# Reading the interface between a minibinder and a DUF600 family protein

The starting design is a 63-residue minibinder that lays its third strand alongside a strand of its target, a DUF600 family protein from Micrococcales. Its first helix rests against neighboring target helices, and its third helix reaches a target loop.

Target sequence (possibly one domain of the protein): MSEPSGLFAEQEAFNTVGSILFGLLVDGDERIEYRSSMTVAGVASKVMAFNPAGRLEAPSGRYNTPDTPYALDRAFKVLRQACYRPGAGTWFSVLVVVQASGAASVEYNYDREVDFSLGGIDPISYVTDQEKFPRNVDQQPEWLKLRLAEGRARLAARDK

Starting binder: MDYEIDYEKDYVLKINKDGTNILLSLENIYRQLTGNTKLEGFEETIRSEEFKEVVKEIVKKFD

Backbone model:
């Protein structure tokens, strides 16, 4: 059986990540925000449960950072796979917001370059990702073409 | 406040105090270090002191 992708698989995977995030909310939390940058080679993510009494501070408000279960990491990998479209790849970053009401929203980034230093994702990581989730050349933004070329050159140089 | 290498699942995990969670594939770090597109020598290399130093340097980027 091939790995699930398509509209139904995407909806099911999103419901799973939303349910896990909702379960992390505690009394006083207004919402929980999950952000990540992702390739097959790695994930850098941040979880913020916004609460006026939160111990941490961001420009958008005070928050706490709940422990994230392993199931959440797995669920986002499933979501990324479900969003894959042959020739068009999948997203490189995501924002999911779950309100205390239970309302959930998602924003995917397929085309904008993620902060390389933030994700610690080097050009070789994009080569690995292209192997798993290929984009046709006409679907590759210029920054991605540059990162792929850089990663391929680094692999070729070390092969010697 | 450190990181953890999981040799059974082949990843590096770092959890920062601000809620940042970093998970990195050992296979990709191996490719970065060696340039190898095949995993010949992978199990020995990921346990070497050289590899552990590379992981330490990579993880610093997320501080």
């Amino acid at each position: 059986m091939s790995e699930p992708s398509g509209l139904f698989a995407e909806q099911e995977a999103f419901n799973t990540v939303g349910s896990i995030l909702f379960g992390l909310l505690v009394d006083g939390d207004e919402r929980i925000e999950y952000r990540s940058s992702m390739t097959v080679a790695g994930v850098a993510s941040k979880v913020m449960a916004f609460n006026p009494a939160g111990r941490l501070e961001a420009p958008s408000g005070r928050y706490n950072t709940p422990d994230t279960p392993y199931a959440l990491d797995r669920a986002f990998k499933v979501l990324r796979q479900a969003c894959y479209r042959p020739g068009a790849g999948t997203w490189f970053s995501v924002l999911v917001v779950v309100q205390a009401s239970g309302a959930a929203s998602v924003e995917y980034n397929y085309d904008r370059e993620v902060d390389f230093s933030l994700g610690g994702i080097d050009p070789i990581s994009y080569v690995t990702d292209q192997e798993k989730f290929p984009r046709n050349v006409d679907q590759q933004p210029e920054w991605l073409k540059l990162r792929l070329a850089e990663g391929r050159a680094r692999l070729a140089a070390r092969d010697k | 406040m450190d990181y953890e290498i999981d040799y059974e699942k082949d990843y590096v995990l770092k959890i920062n105090k601000d809620g940042t969670n970093i998970l990195l594939s050992l296979e990709n770090i191996y490719r970065q270090l060696t340039g190898n597109t095949k995993l010949e020598g992978f199990e020995e290399t990921i346990r070497s002191e050289e590899f552990k130093e590379v992981v330490k340097e990579i993880v610093k980027k997320f501080d």

Binder N21, L23 and S25 form backbone hydrogen bonds with target S45, V43 and A41. On the binder's first helix, N28, R31 and Q32 meet a mixed polar and nonpolar surface around target I124 and T128.

All structures and binding effects here are inferred by computation, not observed. Each mutant is compared with its parent, the best design so far.

## D18→I and F62→G

Binder loop residue D18 forms a salt bridge with target K46, while F62, on the third helix, rests on target L118, G119 and G120. What follows from D18→I and F62→G?

The modelled interface deteriorates. I18 has no stable partner, G62 only grazes target L118, and binder G19 loses its backbone bond to target V47. Removing either the charge or the ring could be responsible.

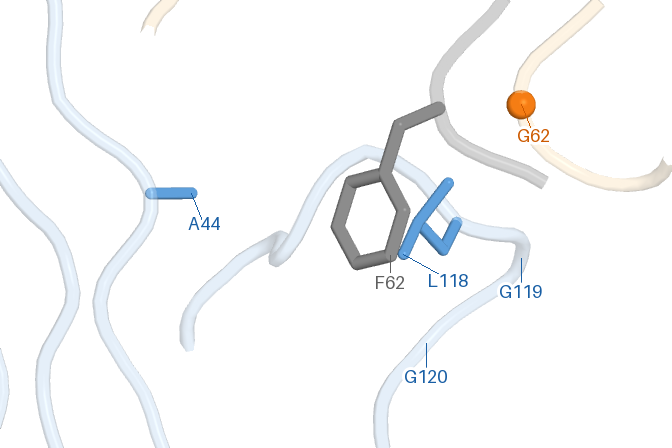
F62→G near target L118, G119 and G120, with the old side chain gray, the new residue orange and target residues blue. Throughout, dashed lines are the polar contacts of just the one model drawn; some don't hold up in repeat predictions, and the text doesn't count them.

## Q32→R and G35→W

Binder Q32 lies against target D122 and I124 and hydrogen-bonds to D122 and R158. Loop residue G35 skims target L155, R158 and D159. How do Q32→R and G35→W fare?

The pair is computed to be unfavorable. R32 forms a salt bridge with target D122 and W35 meets target L155, but position 32 gives up I124 and R158. The larger side chains may unsettle the helix end.

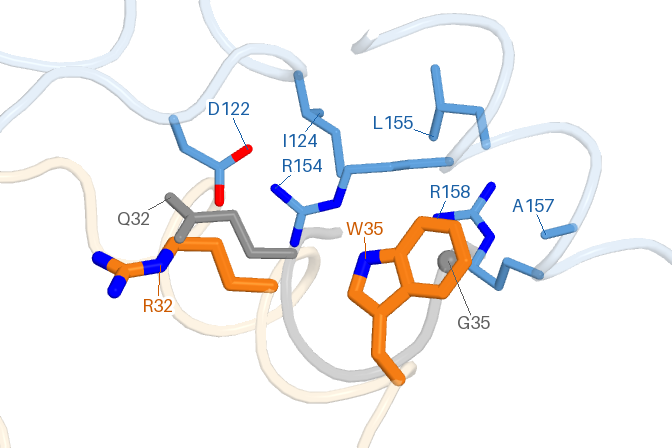
Q32→R and G35→W with target D122, I124, L155 and R158.

## L24→V and R31→F

Binder strand residue L24 brushes target A41 and G42. R31 lies along target I124 and L155, hydrogen-bonds to T128 and pairs with the charge of E131. What do L24→V and R31→F do?

They are predicted to impair binding severely. The mutant cannot be placed reliably, so its contacts are unknown. Phenylalanine cannot supply arginine's polar bonds, a plausible cause, though V24 may contribute.

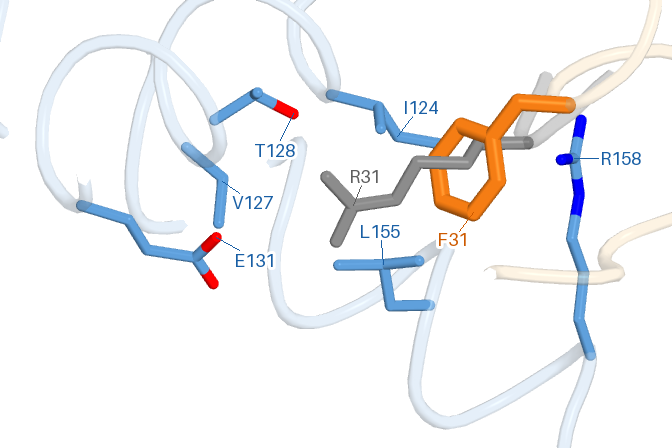
R31→F with target I124, T128, E131 and L155.

## N21→T and Q32→V

Binder N21 pairs with the backbone of target S45 and hydrogen-bonds to T68, while Q32 engages target D122, I124 and R158. What comes of N21→T and Q32→V?

The modelled interface deteriorates sharply, leaving no trustworthy arrangement. Both swaps replace an amide with a shorter, branched side chain, which may fall short of the original partners.

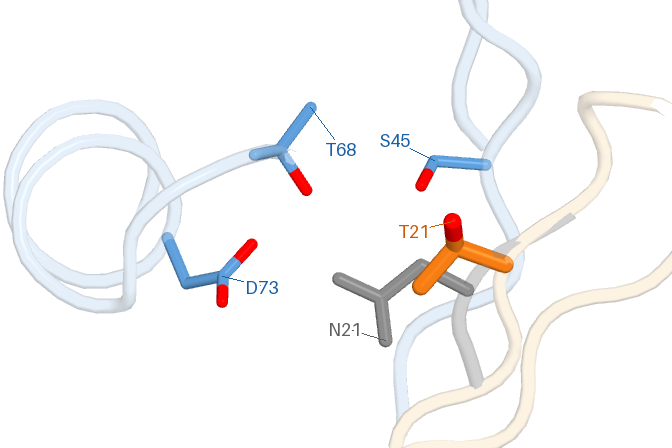
N21→T with target S45, T68 and D73.

## L23→E and T37→S

Binder L23 bonds to target V43 through the backbone, and loop residue T37 has no lasting contact. What is the effect of L23→E and T37→S?

The modelled interface improves, and this mutant becomes the parent. E23 keeps the strand pairing, packs against target V43 and forms salt bridges with R74 and K77. S37 hydrogen-bonds to target D159, and binder D10 engages target Y70 and R74. These gains apparently outweigh contacts lost at binder D18, G19 and L33, though neither swap can be credited alone.

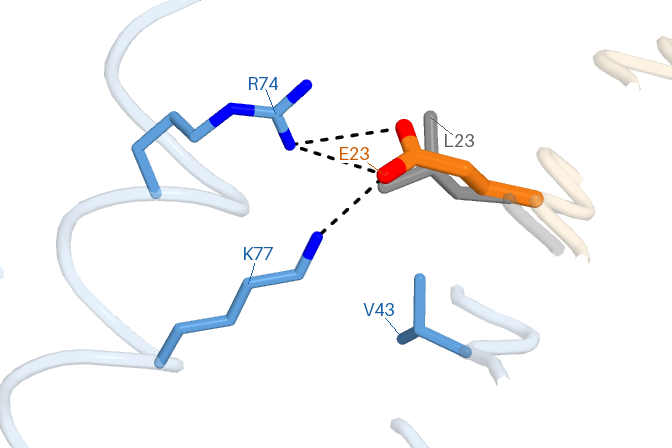
L23→E with target V43, R74 and K77.

## I22→V and R31→W

In the new parent, strand residue I22 sits on target A44, and R31 bonds to target T128 and E131. How does the design respond to I22→V and R31→W?

Binding is predicted to suffer. V22 adds target L118 and W31 covers target I124 and L155, but the bonds to T128 and E131 vanish. Nonpolar contact seems a poor substitute for them.

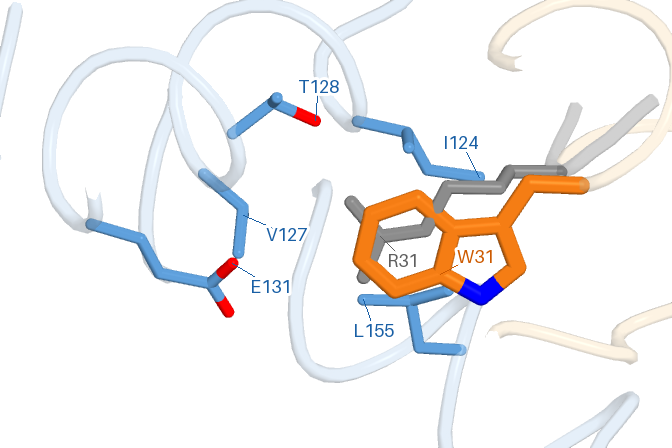
R31→W with target I124, T128, E131 and L155.

## D10→E and Q32→V

Binder loop residue D10 hydrogen-bonds to target Y70 and forms a salt bridge with R74. Q32 now bonds to target S125 while resting on D122 and I124. Where do D10→E and Q32→V lead?

The result is computed to be highly unfavorable, with no dependable placement. Q32→V again accompanies a large decline, perhaps because valine lacks the amide and suits helices poorly.

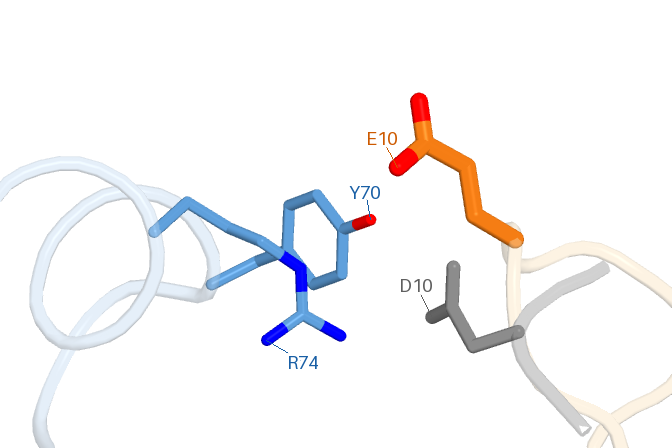
D10→E, laid onto the parent's pose, with target Y70 and R74.

## N28→M and F62→Y

Binder N28 nestles against target A41 and hydrogen-bonds to S125 and T128. F62 now touches target S117. What happens with N28→M and F62→Y?

These swaps are predicted to impair binding. M28 contacts target A41 and T128 without hydrogen bonding, and Y62 only skims the target loop. Losing an amide suited to the target's hydroxyl groups is a likely cost.

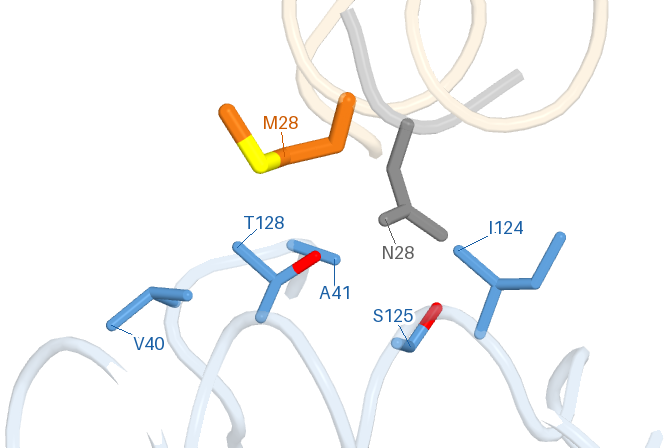
N28→M with target A41, S125 and T128.

## R31→F and Q32→R

Binder R31 holds target T128 and E131, and Q32 meets target D122, I124 and S125. What if R31→F and Q32→R shift the arginine along by one position?

The modelled interface deteriorates greatly. R32 reaches target D122 and the G120 backbone, but F31 finds no stable contact and binder N28 loses its hydrogen bonds. Arginine's usefulness appears to depend on its exact place on the helix.

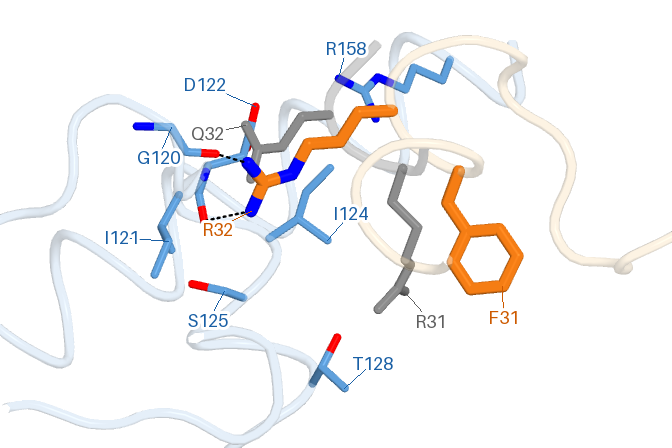
R31→F and Q32→R with target G120, D122, I124 and T128.

## D18→W and N21→V

Binder D18 now only brushes target K46, while N21 bonds to target S45 and T68. How do D18→W and N21→V compare?

The combination is computed to be unfavorable. W18 stays peripheral, and V21 keeps the backbone bond to target S45 but loses T68. That missing polar contact may matter, as may a poorly buried tryptophan.

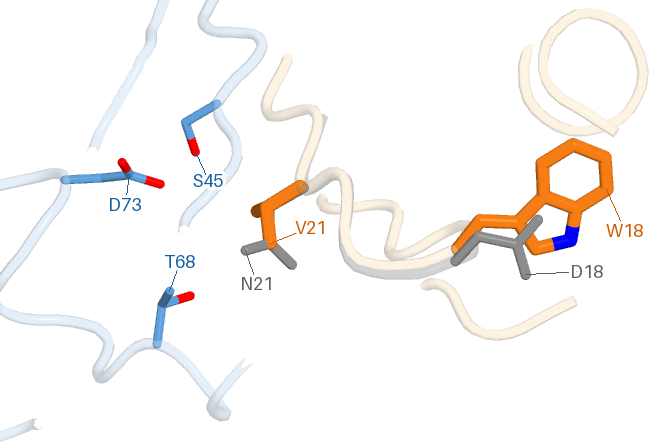
D18→W and N21→V with target S45, T68 and D73.

## I22→A and L24→Y

On the binder's pairing strand, I22 contacts target A44 and L24 now contacts target F116. What results from I22→A and L24→Y?

Predicted binding weakens. A22 still meets target A44, Y24 moves to target G120, and binder E23 loses its salt bridge with target R74. Shrinking one side chain while enlarging another may change how the strand sits.

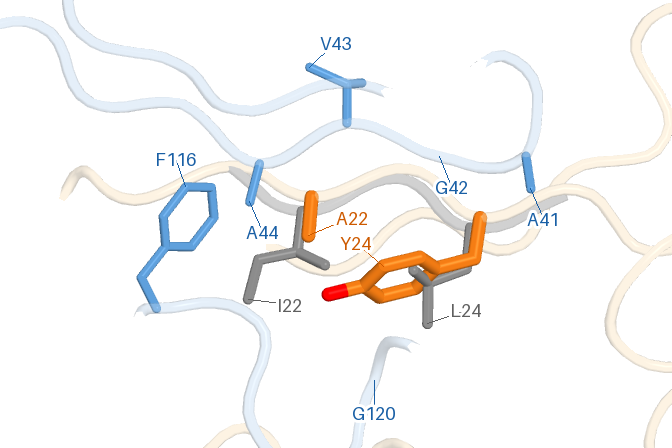
I22→A and L24→Y with target A44, F116 and G120.

## I22→V and E23→V

Binder I22 touches target A44, and E23 engages target V43, R74 and K77. What do I22→V and E23→V bring?

The modelled interface deteriorates. Backbone pairing survives and V22 adds target L118, but the salt bridges from binder positions 23 and 10 disappear. Lost charge complementarity is a reasonable explanation, though I22→V is never tested alone.

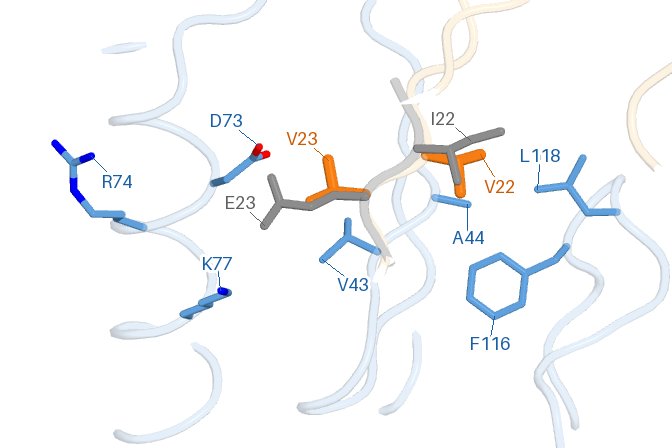
I22→V and E23→V with target V43, A44, R74, K77 and L118.

## E4→Y and Q32→V

Binder E4, on the first strand, has no regular target partner, whereas Q32 meets target D122, I124 and S125. How does a mutant with E4→Y and Q32→V do?

It is computed to be strongly unfavorable, and its position on the target is uncertain. The same result with three different companion swaps points to Q32→V as the probable cause.

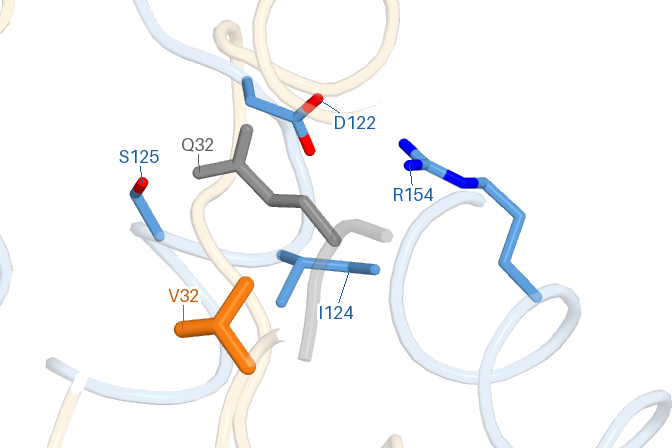
Q32→V, laid onto the parent's pose, with target D122, I124 and S125.

## K9→G and R31→T

Binder loop residue K9 grazes target Y70, and R31 bonds to target T128 and E131. What changes with K9→G and R31→T?

The swaps are predicted to impair binding. G9 makes no lasting contact, T31 only brushes the target, and binder T34 and S37 lose their hydrogen bonds to it. Threonine is polar, but uncharged and probably too short to replace arginine.

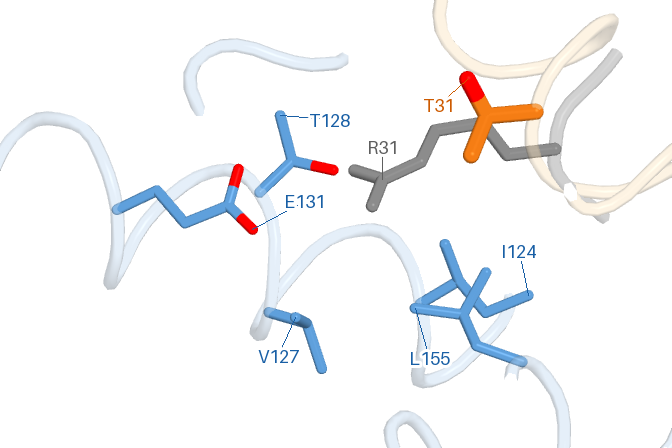
R31→T with target I124, T128, E131 and L155.

## D18→E and T34→G

Binder D18 lies at the fringe of target K46, and T34, on the first helix, has a backbone hydrogen bond to target R158. What is the outcome of D18→E and T34→G?

Predicted binding is essentially unchanged, and the parent stays. E18 remains marginal. G34 loses the bond to target R158, but the backbone of binder R31 gains one, which may compensate.

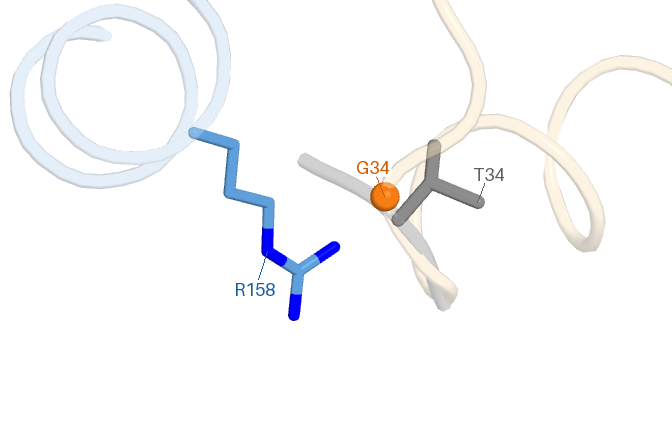
T34→G with target R158.

## N36→K and F62→Y

Binder loop residue N36 lightly contacts target L155, R158 and D159, and F62 rests on target S117. How do N36→K and F62→Y turn out?

They are predicted to improve binding, and both pass into the new parent. K36 has no stable contact, while Y62 lies on target G119 and hydrogen-bonds to the G120 backbone. Binder L24 gains target I121 and R31 regains I124 and L155, although binder E23 loses target R74. Tyrosine's hydroxyl may suit this glycine-rich loop, but it forms no such bond alongside N28→M, so any benefit seems to depend on context, and K36 may share the credit.

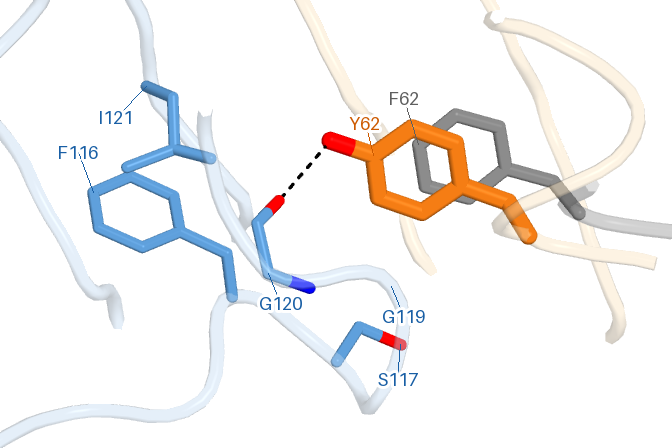
F62→Y with target S117, G119, G120 and I121.

## Q32→H and T34→D

In this parent, Q32 rests on target D122 and I124 with a backbone bond to R158, which binder T34 just brushes. What follows from Q32→H and T34→D?

The modelled interface deteriorates sharply. H32 hydrogen-bonds to target D122 and keeps R158 but leaves I124, while D34 stays marginal. These modest contact changes do not explain so large a decline.

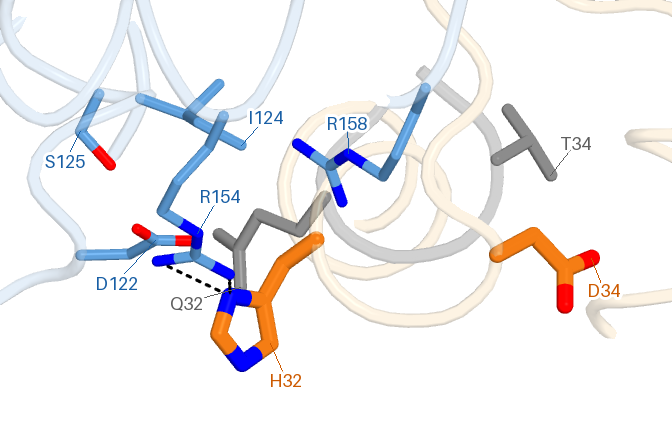
Q32→H and T34→D with target D122, I124 and R158.

## L24→V and L33→F

Binder L24 contacts target I121, and L33, on the first helix, has a backbone bond to target R158. What effect do L24→V and L33→F have?

This mutant is computed to be unfavorable. F33 keeps the bond, but V24 loses target I121, and binder Y62 parts from target G119 and G120. Leucine's reach may help seat the binder against this loop, or the bulkier F33 may shift it.

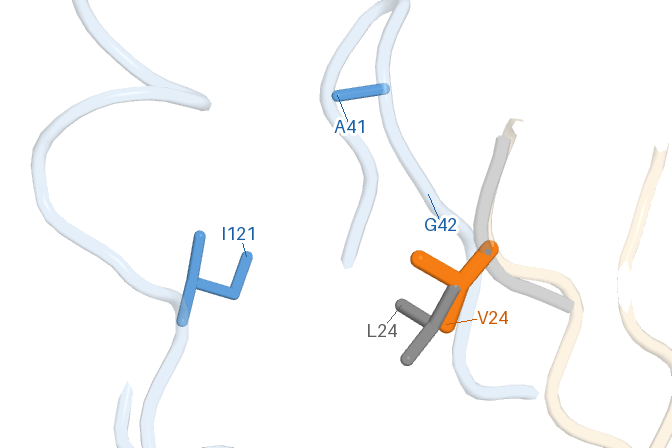
L24→V with target A41, G42 and I121.

## The resulting design and what the target wants

The best design carries L23→E, T37→S, N36→K and F62→Y. Its interface is confidently modelled, and it is predicted to bind far better than the starting design.

Final binder: MDYEIDYEKDYVLKINKDGTNIELSLENIYRQLTGKSKLEGFEETIRSEEFKEVVKEIVKKYD

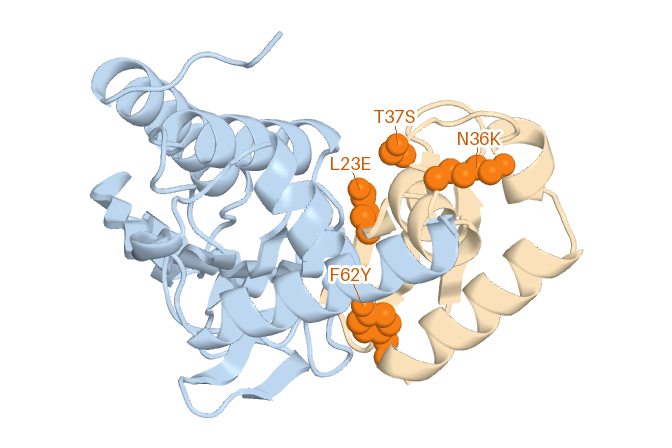
The final complex, with the target pale blue, the binder pale orange and side chains that differ from the start as orange spheres.

The predictions favor a binder strand paired with target A41, V43 and S45, beside a helix that combines polar bonds with packing. On that helix they favor an amide at 28 for target S125 and T128, arginine at 31 to span target I124, L155, T128 and E131, and glutamine at 32 against target D122 and I124. Every mutant altering these positions is computed to be unfavorable, though each also carries another swap.

Along the binder strand, the predictions favor keeping N21, the aliphatic I22 and L24, and glutamate at 23. The salt bridges of E23 are not a settled explanation: in the final model they are absent, and it lies near the like charge of target D73. At binder position 62, an aromatic ring with a hydroxyl for the target G120 backbone can fit well.

The models argue against trading the binder's polar contacts for hydrophobic bulk and against shortening its strand's nonpolar side chains. Above all, they disfavor mutants with phenylalanine at binder position 31 or with valine or histidine at 32.